The starting design is a nanobody that sets all three CDR loops against a mostly helical face of its target, a PIN domain-containing protein from Moraxella.

Target sequence: MNKSCFFDSNILIYAMSDDYPKNQIAQELLNTHHVVISTQVINEFCNVMIKKRYVDFDKLTYIISAFANDYDILTVDTKLAIHALNIKAKYHYSYWDSLMIACALQSNTPILYSEDMHHNHIIENKLTIINPFYKENP

Starting binder sequence: QVQLVEYGGGSVQAGGYLRLSCVASGSTFSFLTMGWYRQAPGKERELVASINILGFTNYADSVKGRFTISRDNAKNTVYLQMNSLKPEDTAVYYCAARELLNLDYDYWGQGTQVTVSS

All structures here are computed, and every verdict on binding is a prediction drawn from them, not a measurement. Numbering is sequential along each chain, with no antibody scheme.

In CDR1, binder Phe31 rests on target Lys59 and Tyr62. CDR2 spans target Ile63 and the Met16 to Asp18 stretch, where binder Asn52 hydrogen-bonds to the Met16 backbone. CDR3 lays three leucines across target residues including Gln27, Asn31, Tyr62 and Phe67. Each variant is made from, and compared with, the best design so far, called the reference.

Problem: Binder Ile53 touches target Lys59, Tyr62 and Ile63, and its backbone hydrogen-bonds to Lys59. Binder Leu101 lies against target Ala66, Phe67, Asp70 and Tyr71, its backbone bonded to Asn31. What do I53S and L101M do?

Solution: The modelled interaction gets much weaker, with no reliable pose. Serine probably gives up nonpolar contact and flexible methionine may fit less snugly, but the effects cannot be separated.

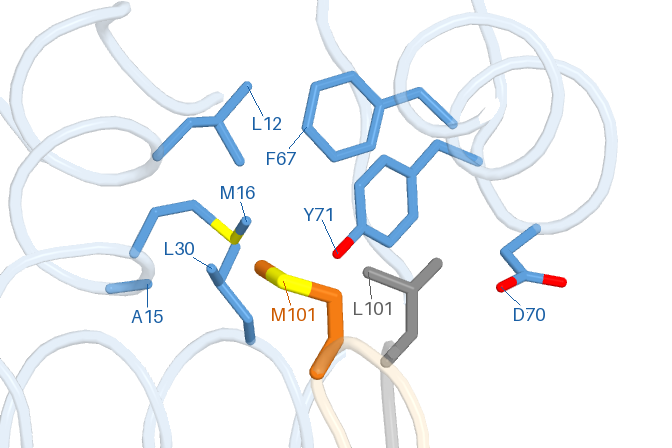
L101M near target Met16, Phe67 and Tyr71, with the old side chain gray, the new one orange and target residues blue. Throughout, dashed lines are the polar contacts of just the one model drawn; only those that persist from model to model count as bonds in the text.

Problem: Binder Leu54 touches target Met16 and Ile63, while binder Leu101 covers the patch around target Phe67. How do L54K and L101T fare?

Solution: Predicted binding is far weaker, and the binder's placement is uncertain. A charge and a small polar group plausibly make poor partners for these largely greasy surfaces.

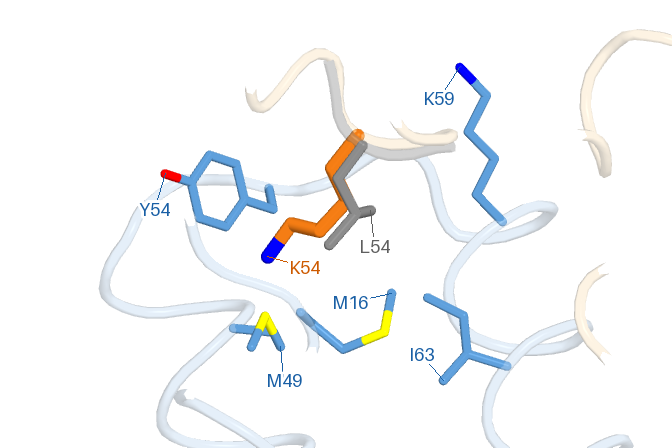
L54K, laid onto the earlier design's pose, near target Met16, Met49 and Ile63.

Problem: Binder Phe31 meets target Lys59 and Tyr62, and binder Leu100 meets target Met16, Tyr62 and Ile63. What follows from F31Y and L100I?

Solution: The modelled interaction gets stronger, and both edits enter the reference. Tyr31 keeps the same partners, while Ile100 trades target Met16 for Ala66. Binder Glu99 gains a hydrogen bond to target Tyr62, though binder Ile53 loses its bond to target Lys59. Isoleucine's different branching may seat CDR3 better on the helix, but either edit could be responsible.

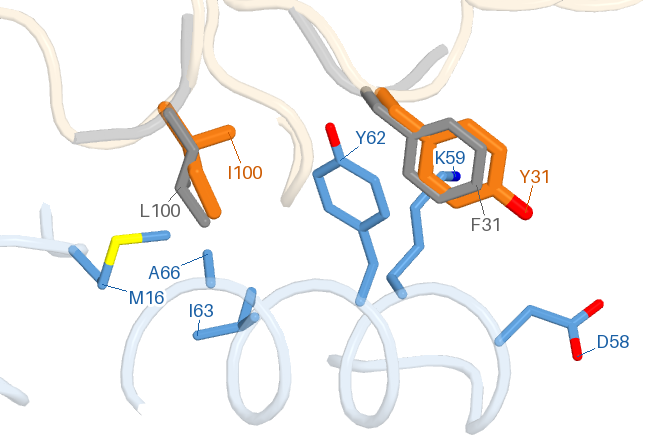
L100I and F31Y with target Lys59, Tyr62, Ile63 and Ala66.

Problem: Binder Tyr31 leans on target Lys59 and Tyr62, and binder Leu101 on the target's Phe67 patch. What happens with Y31F and L101F?

Solution: A much weaker interaction is predicted, without a dependable pose. The binder accommodates Phe31 in the starting design, so suspicion falls mainly on the bulky ring at 101.

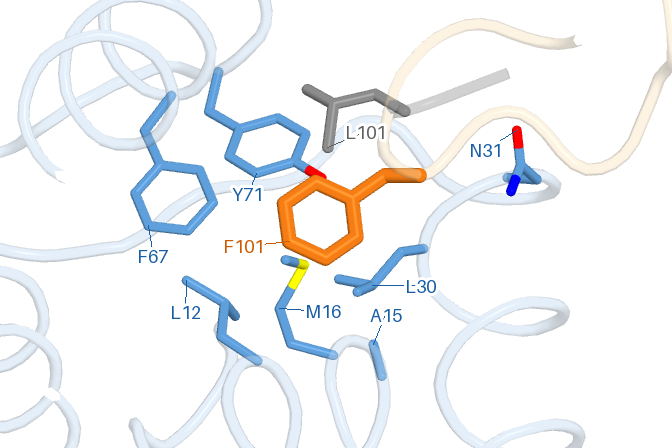
L101F with target Met16, Asn31, Phe67 and Tyr71.

Problem: Binder Ile100 contacts target Tyr62, Ile63 and Ala66, next to the patch under binder Leu101. How does the pair I100L and L101F compare?

Solution: It weakens the modelled interaction greatly and leaves no trustworthy pose. Leu100 merely restores a starting residue, which again suggests that phenylalanine fits poorly at 101.

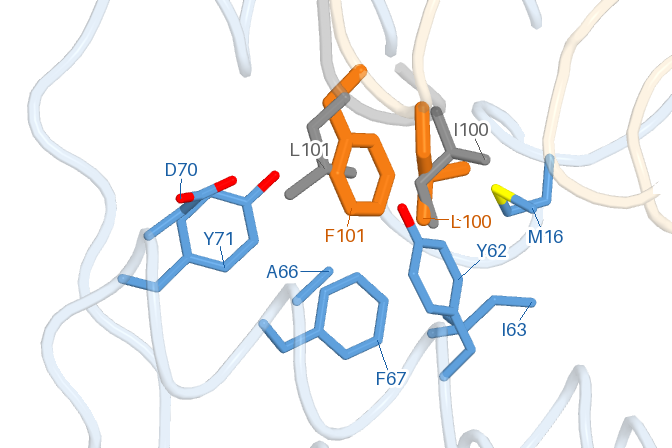
L101F and I100L with target Tyr62, Ile63, Ala66 and Phe67.

Problem: Binder Phe56 now lies along target Met16, Ser17 and Asp18, and binder Thr57 only grazes that aspartate. What comes of F56H and T57K?

Solution: The computed interaction is far weaker. Lysine near an aspartate might look attractive, but no convincing pose emerges to show a salt bridge or explain the loss.

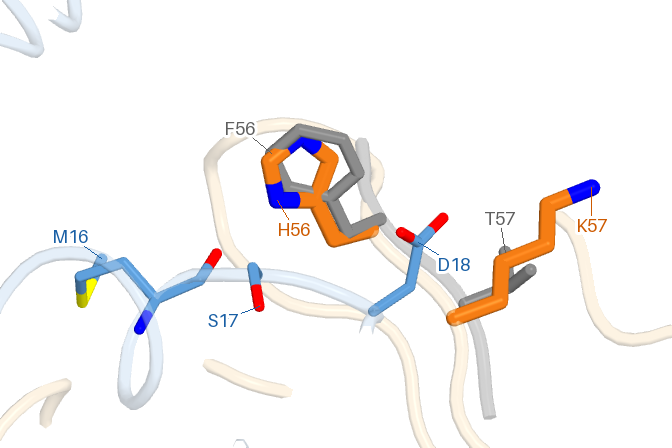
F56H and T57K beside target Met16, Ser17 and Asp18.

Problem: Binder Ile53 sits against target Lys59 and Ile63. What does I53L do alone?

Solution: This edit strengthens the modelled interaction and is carried forward. Leu53 touches the same target residues, so the contacts do not explain the gain. Moving the branch one carbon farther from the backbone may let an equally large side chain settle more comfortably.

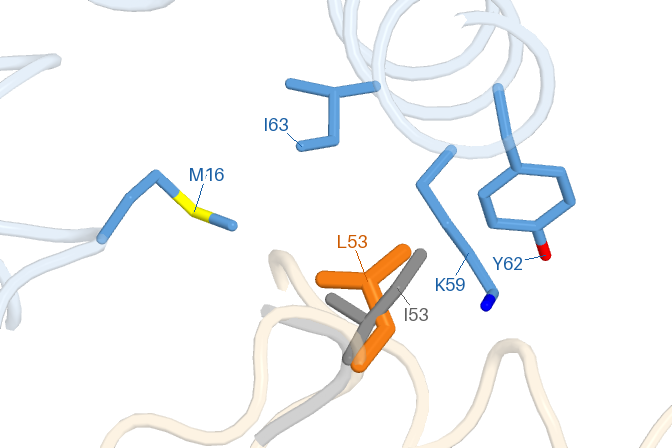
I53L with target Met16, Lys59, Tyr62 and Ile63.

Problem: In this reference, binder Phe56 touches target Ser17 and Asp18, and binder Asn58 hydrogen-bonds to target Asn23. What is the effect of F56S and N58Q?

Solution: The modelled interaction becomes stronger, making this variant the reference. Ser56 keeps those neighbours and adds a hydrogen bond to the target's Met16 backbone, while the longer Gln58 bonds to target Gln27 instead of Asn23. This polar edge seems to reward well-placed hydrogen bonds, although neither edit is tested alone.

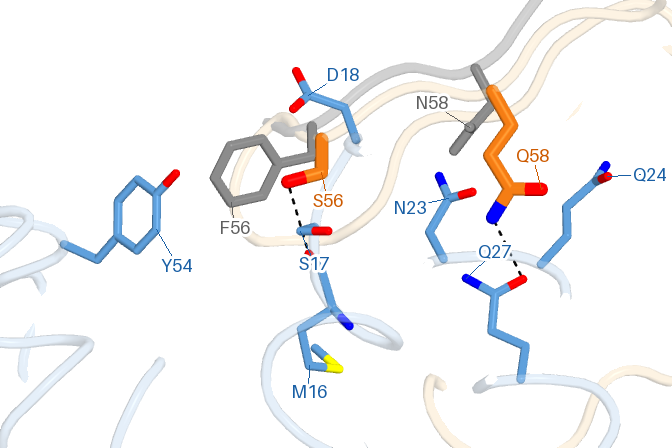
F56S and N58Q with target Met16, Ser17, Asp18, Asn23 and Gln27.

Problem: Binder Gln58 bonds to target Gln27, and binder Leu101 engages target Asn31 and the Phe67 patch. Where do Q58F and L101F lead?

Solution: They lead to much weaker predicted binding. Phe58 touches target Tyr20 but cannot make the glutamine's hydrogen bond. Phe101 retains target Ala66 and Phe67 while losing Asp70, Tyr71 and the Asn31 bond, and binder Ile100 shifts from target Ala66 to Met16. The rings apparently cost more than they add.

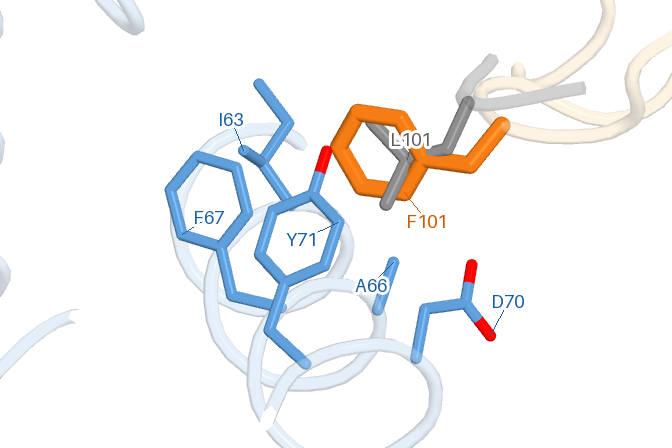
L101F with target Ala66, Phe67, Asp70 and Tyr71.

Problem: Binder Leu101 touches the target's acidic Asp70 as well as Ala66, Phe67 and Tyr71. How does L101K perform?

Solution: On its own, it makes the modelled interaction far weaker, with no settled pose. Any attraction to target Asp70 is probably outweighed by the cost of placing a charge on a mostly nonpolar patch.

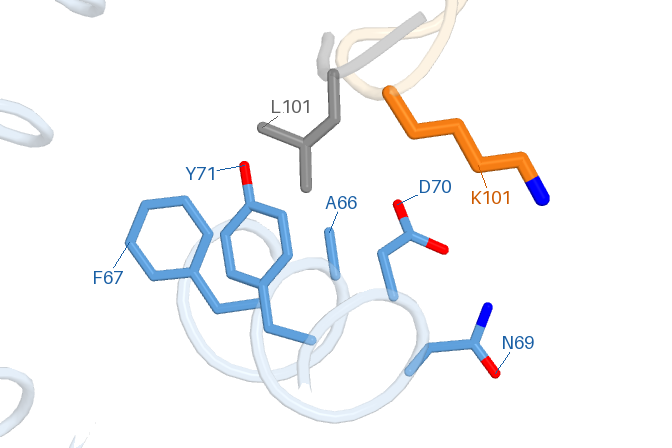
L101K with target Ala66, Phe67, Asp70 and Tyr71.

Problem: Binder Leu53 rests on target Lys59 and Ile63, and binder Leu103 on target Gln27 and Asn31. What do L53V and L103I bring?

Solution: The computed interaction weakens sharply, and the pose is unresolved. Both replacements stay hydrophobic but branch next to the backbone, and valine is also shorter, so shape and reach may matter at one or both sites.

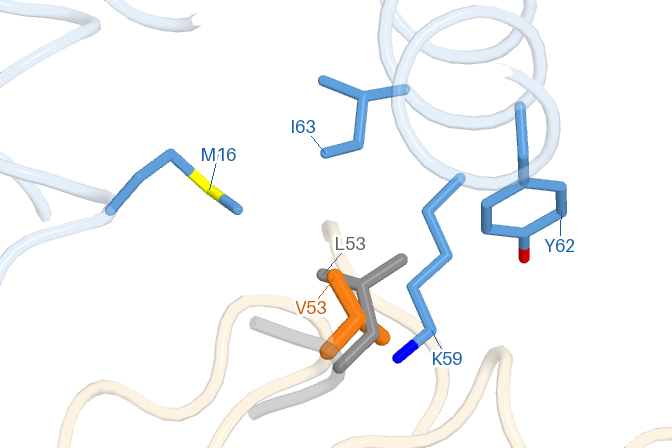
L53V near target Lys59, Tyr62 and Ile63.

Problem: Binder Tyr31 contacts target Lys59 and Tyr62, while binder Thr57 brushes target Asp18 and Asn23. What results from Y31W and T57L?

Solution: The result is a much weaker modelled interaction. Trp31 additionally reaches target Asp58, Leu57 stays marginal, and binder Leu54 picks up target Val55. However, binder Gln58 loses its bond to target Gln27, suggesting that the added bulk shifts the binder.

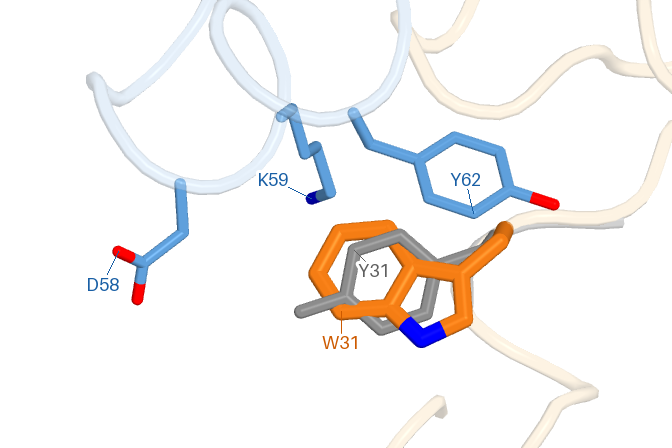
Y31W with target Asp58, Lys59 and Tyr62.

Problem: Binder Leu53 lies on target Lys59 and Ile63, and binder Asn102 scarcely reaches target Asn31. How do L53G and N102F turn out?

Solution: Predicted binding falls steeply, and no pose can be trusted. Glycine removes a contacting side chain and may loosen CDR2, though the new ring at 102 could also contribute.

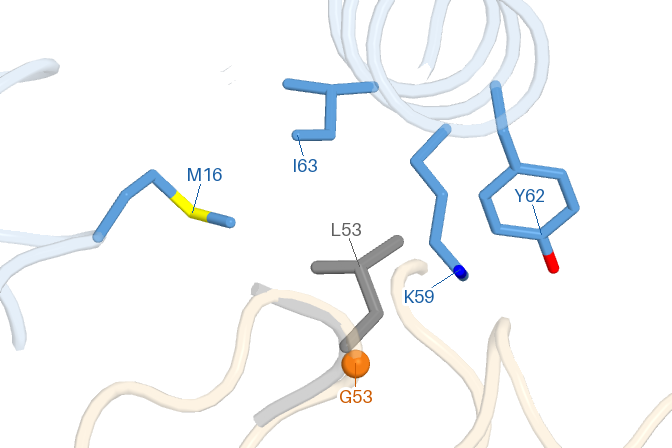
L53G, laid onto the earlier design's pose, near target Lys59 and Ile63.

Problem: Binder Ser56 bonds to the target's Met16 backbone, and binder Leu101 occupies the target's Phe67 patch. What changes with S56L and L101F?

Solution: The modelled interaction ends up far weaker. Leu56 still touches target Ser17 and Asp18 but has no hydroxyl for the bond. Phe101 keeps its backbone bond to target Asn31 yet loses Asp70 and Tyr71. Binder Gln58 and Ile100 also let go of target Gln27 and Ala66, respectively, so the damage seems spread over both loops.

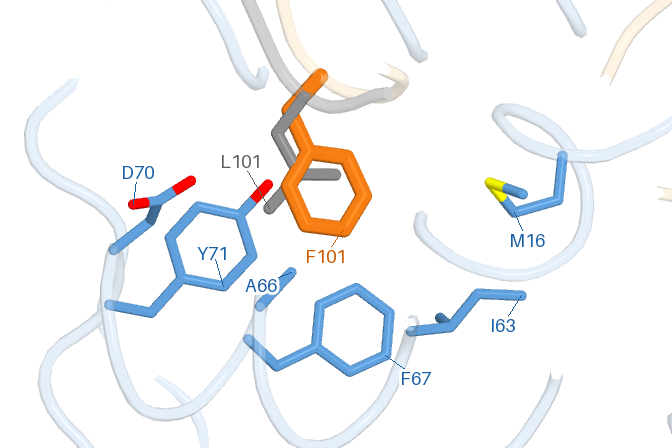
L101F among target Ala66, Phe67, Asp70 and Tyr71.

Problem: Binder Tyr31 and Ile100 share target Tyr62, and between them also cover target Lys59, Ile63 and Ala66. What about Y31D and I100R?

Solution: This variant is predicted to bind much more weakly and has no clear pose. Aspartate could in principle pair with target Lys59, but charged side chains probably cannot replace the aromatic and aliphatic packing along this helix.

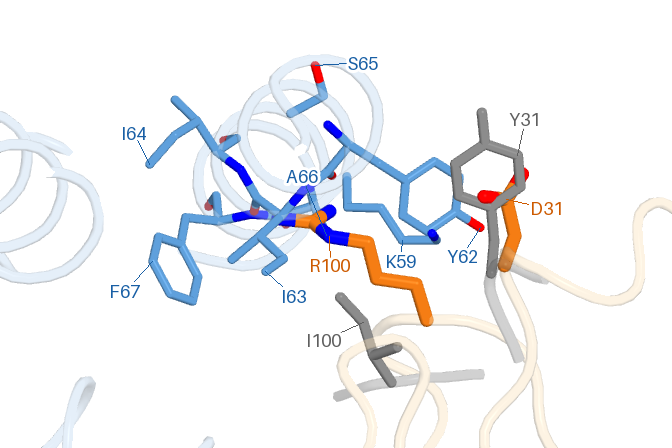
I100R and Y31D, laid onto the earlier design's pose, near target Lys59, Tyr62, Ile63 and Ala66.

Problem: Binder Ile100 touches target Tyr62, Ile63 and Ala66, and binder Leu101 holds target Asn31 and the Phe67 patch. What does the swap I100L and L101I do?

Solution: Despite the unchanged composition, the modelled interaction gets much weaker. Leu100 makes no lasting contact, and Ile101 keeps only target Ala66 and Phe67. Binder Leu103 leaves target Gln27, while binder Leu53 gains target Tyr62 and a backbone bond to Lys59. Branching likely governs how CDR3 sits.

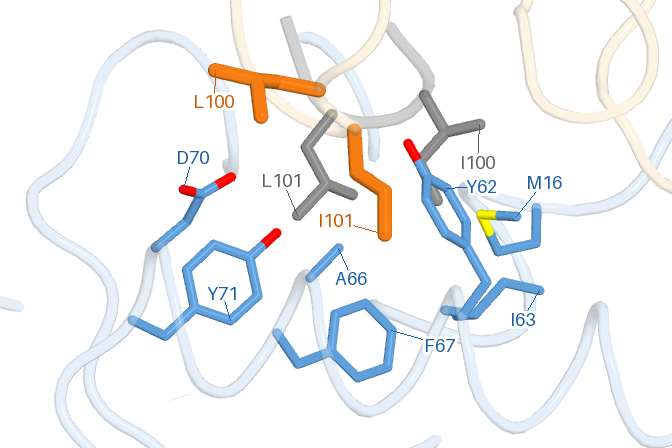
L101I and I100L with target Tyr62, Ala66, Phe67 and Tyr71.

Problem: Binder Leu54 nestles against target Met16, Met49 and Ile63, and binder Asn102 skims target Asn31. How do L54F and N102F compare with the reference?

Solution: They give a far weaker computed interaction. Phe54 adds target Lys59, to which the backbone of binder Leu53 now bonds, and Phe102 only grazes target Asn31 and Asp70. Binder Ile100 loses target Tyr62. Crowding is possible, but these contacts do not clearly explain so large a drop.

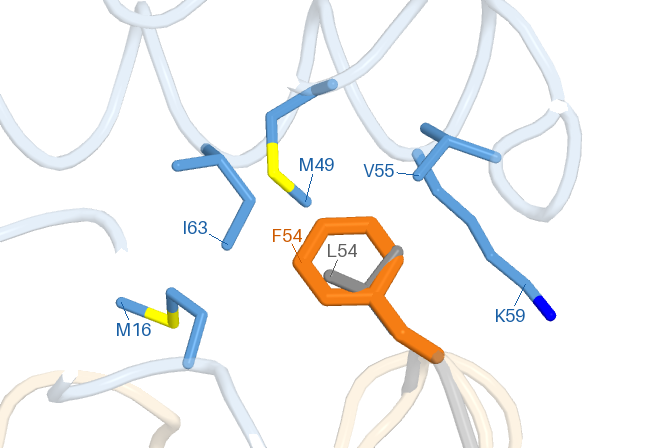
L54F with target Met16, Met49, Lys59 and Ile63.

Problem: Binder Leu53 meets target Lys59 and Ile63, and binder Leu101 meets the target's Phe67 patch. What follows from L53I and L101F?

Solution: The modelled interaction is much weaker, with no credible pose. The variant undoes the helpful edit at 53, and Phe101 probably adds to the loss, since it fares badly with every partner edit tried.

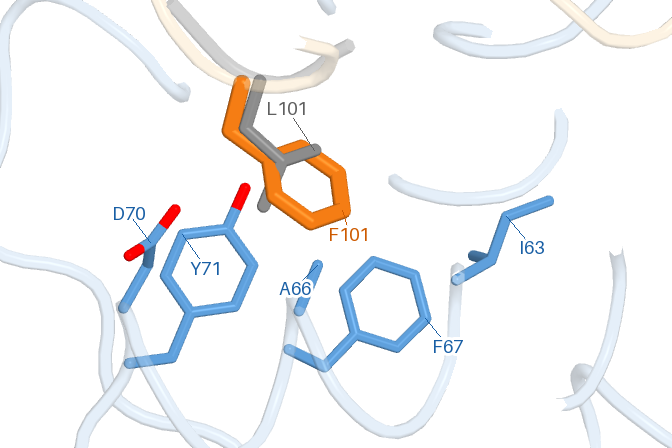
L101F near target Ile63, Ala66, Phe67 and Tyr71.

The best design overall carries F31Y, I53L, F56S, N58Q and L100I. Its modelled interaction is much stronger than the starting design's, and its interface is predicted with moderate confidence.

Final binder sequence: QVQLVEYGGGSVQAGGYLRLSCVASGSTFSYLTMGWYRQAPGKERELVASINLLGSTQYADSVKGRFTISRDNAKNTVYLQMNSLKPEDTAVYYCAAREILNLDYDYWGQGTQVTVSS

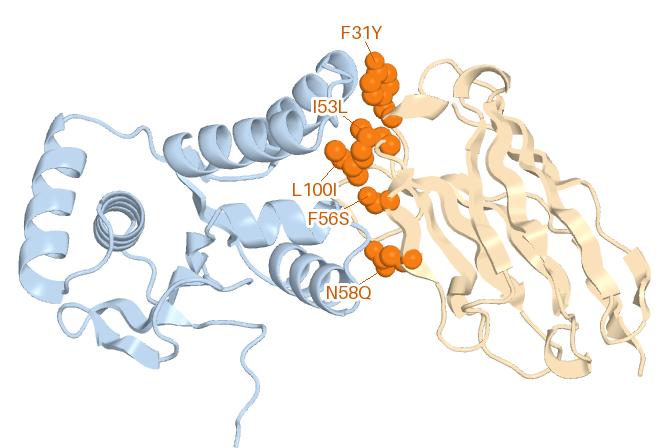
The whole final complex, with the target pale blue, the binder pale orange and side chains that differ from the start as orange spheres.

Against this target, the predictions favor a closely fitted hydrophobic centre. Binder Leu53 and Leu54 cover target Ile63 and its surroundings, binder Tyr31 and Ile100 meet target Tyr62, and binder Leu101 fills the target's Phe67 patch while its backbone bonds to Asn31. Single edits support leucine over isoleucine at 53 and over lysine at 101; the other preferences rest on paired edits or on contacts alone.

Around that centre, the predictions favor hydrogen bonds: binder Asn52 and Ser56 to the target's Met16 backbone, binder Gln58 to target Gln27, and binder Glu99 to target Tyr62. Binder Leu103 adds packing against target Gln27 and Asn31. The variants they disfavor put charges in the centre, shorten the side chain at binder position 53, bring larger rings to 31, 54 or 102, or replace Leu101, even with a close relative.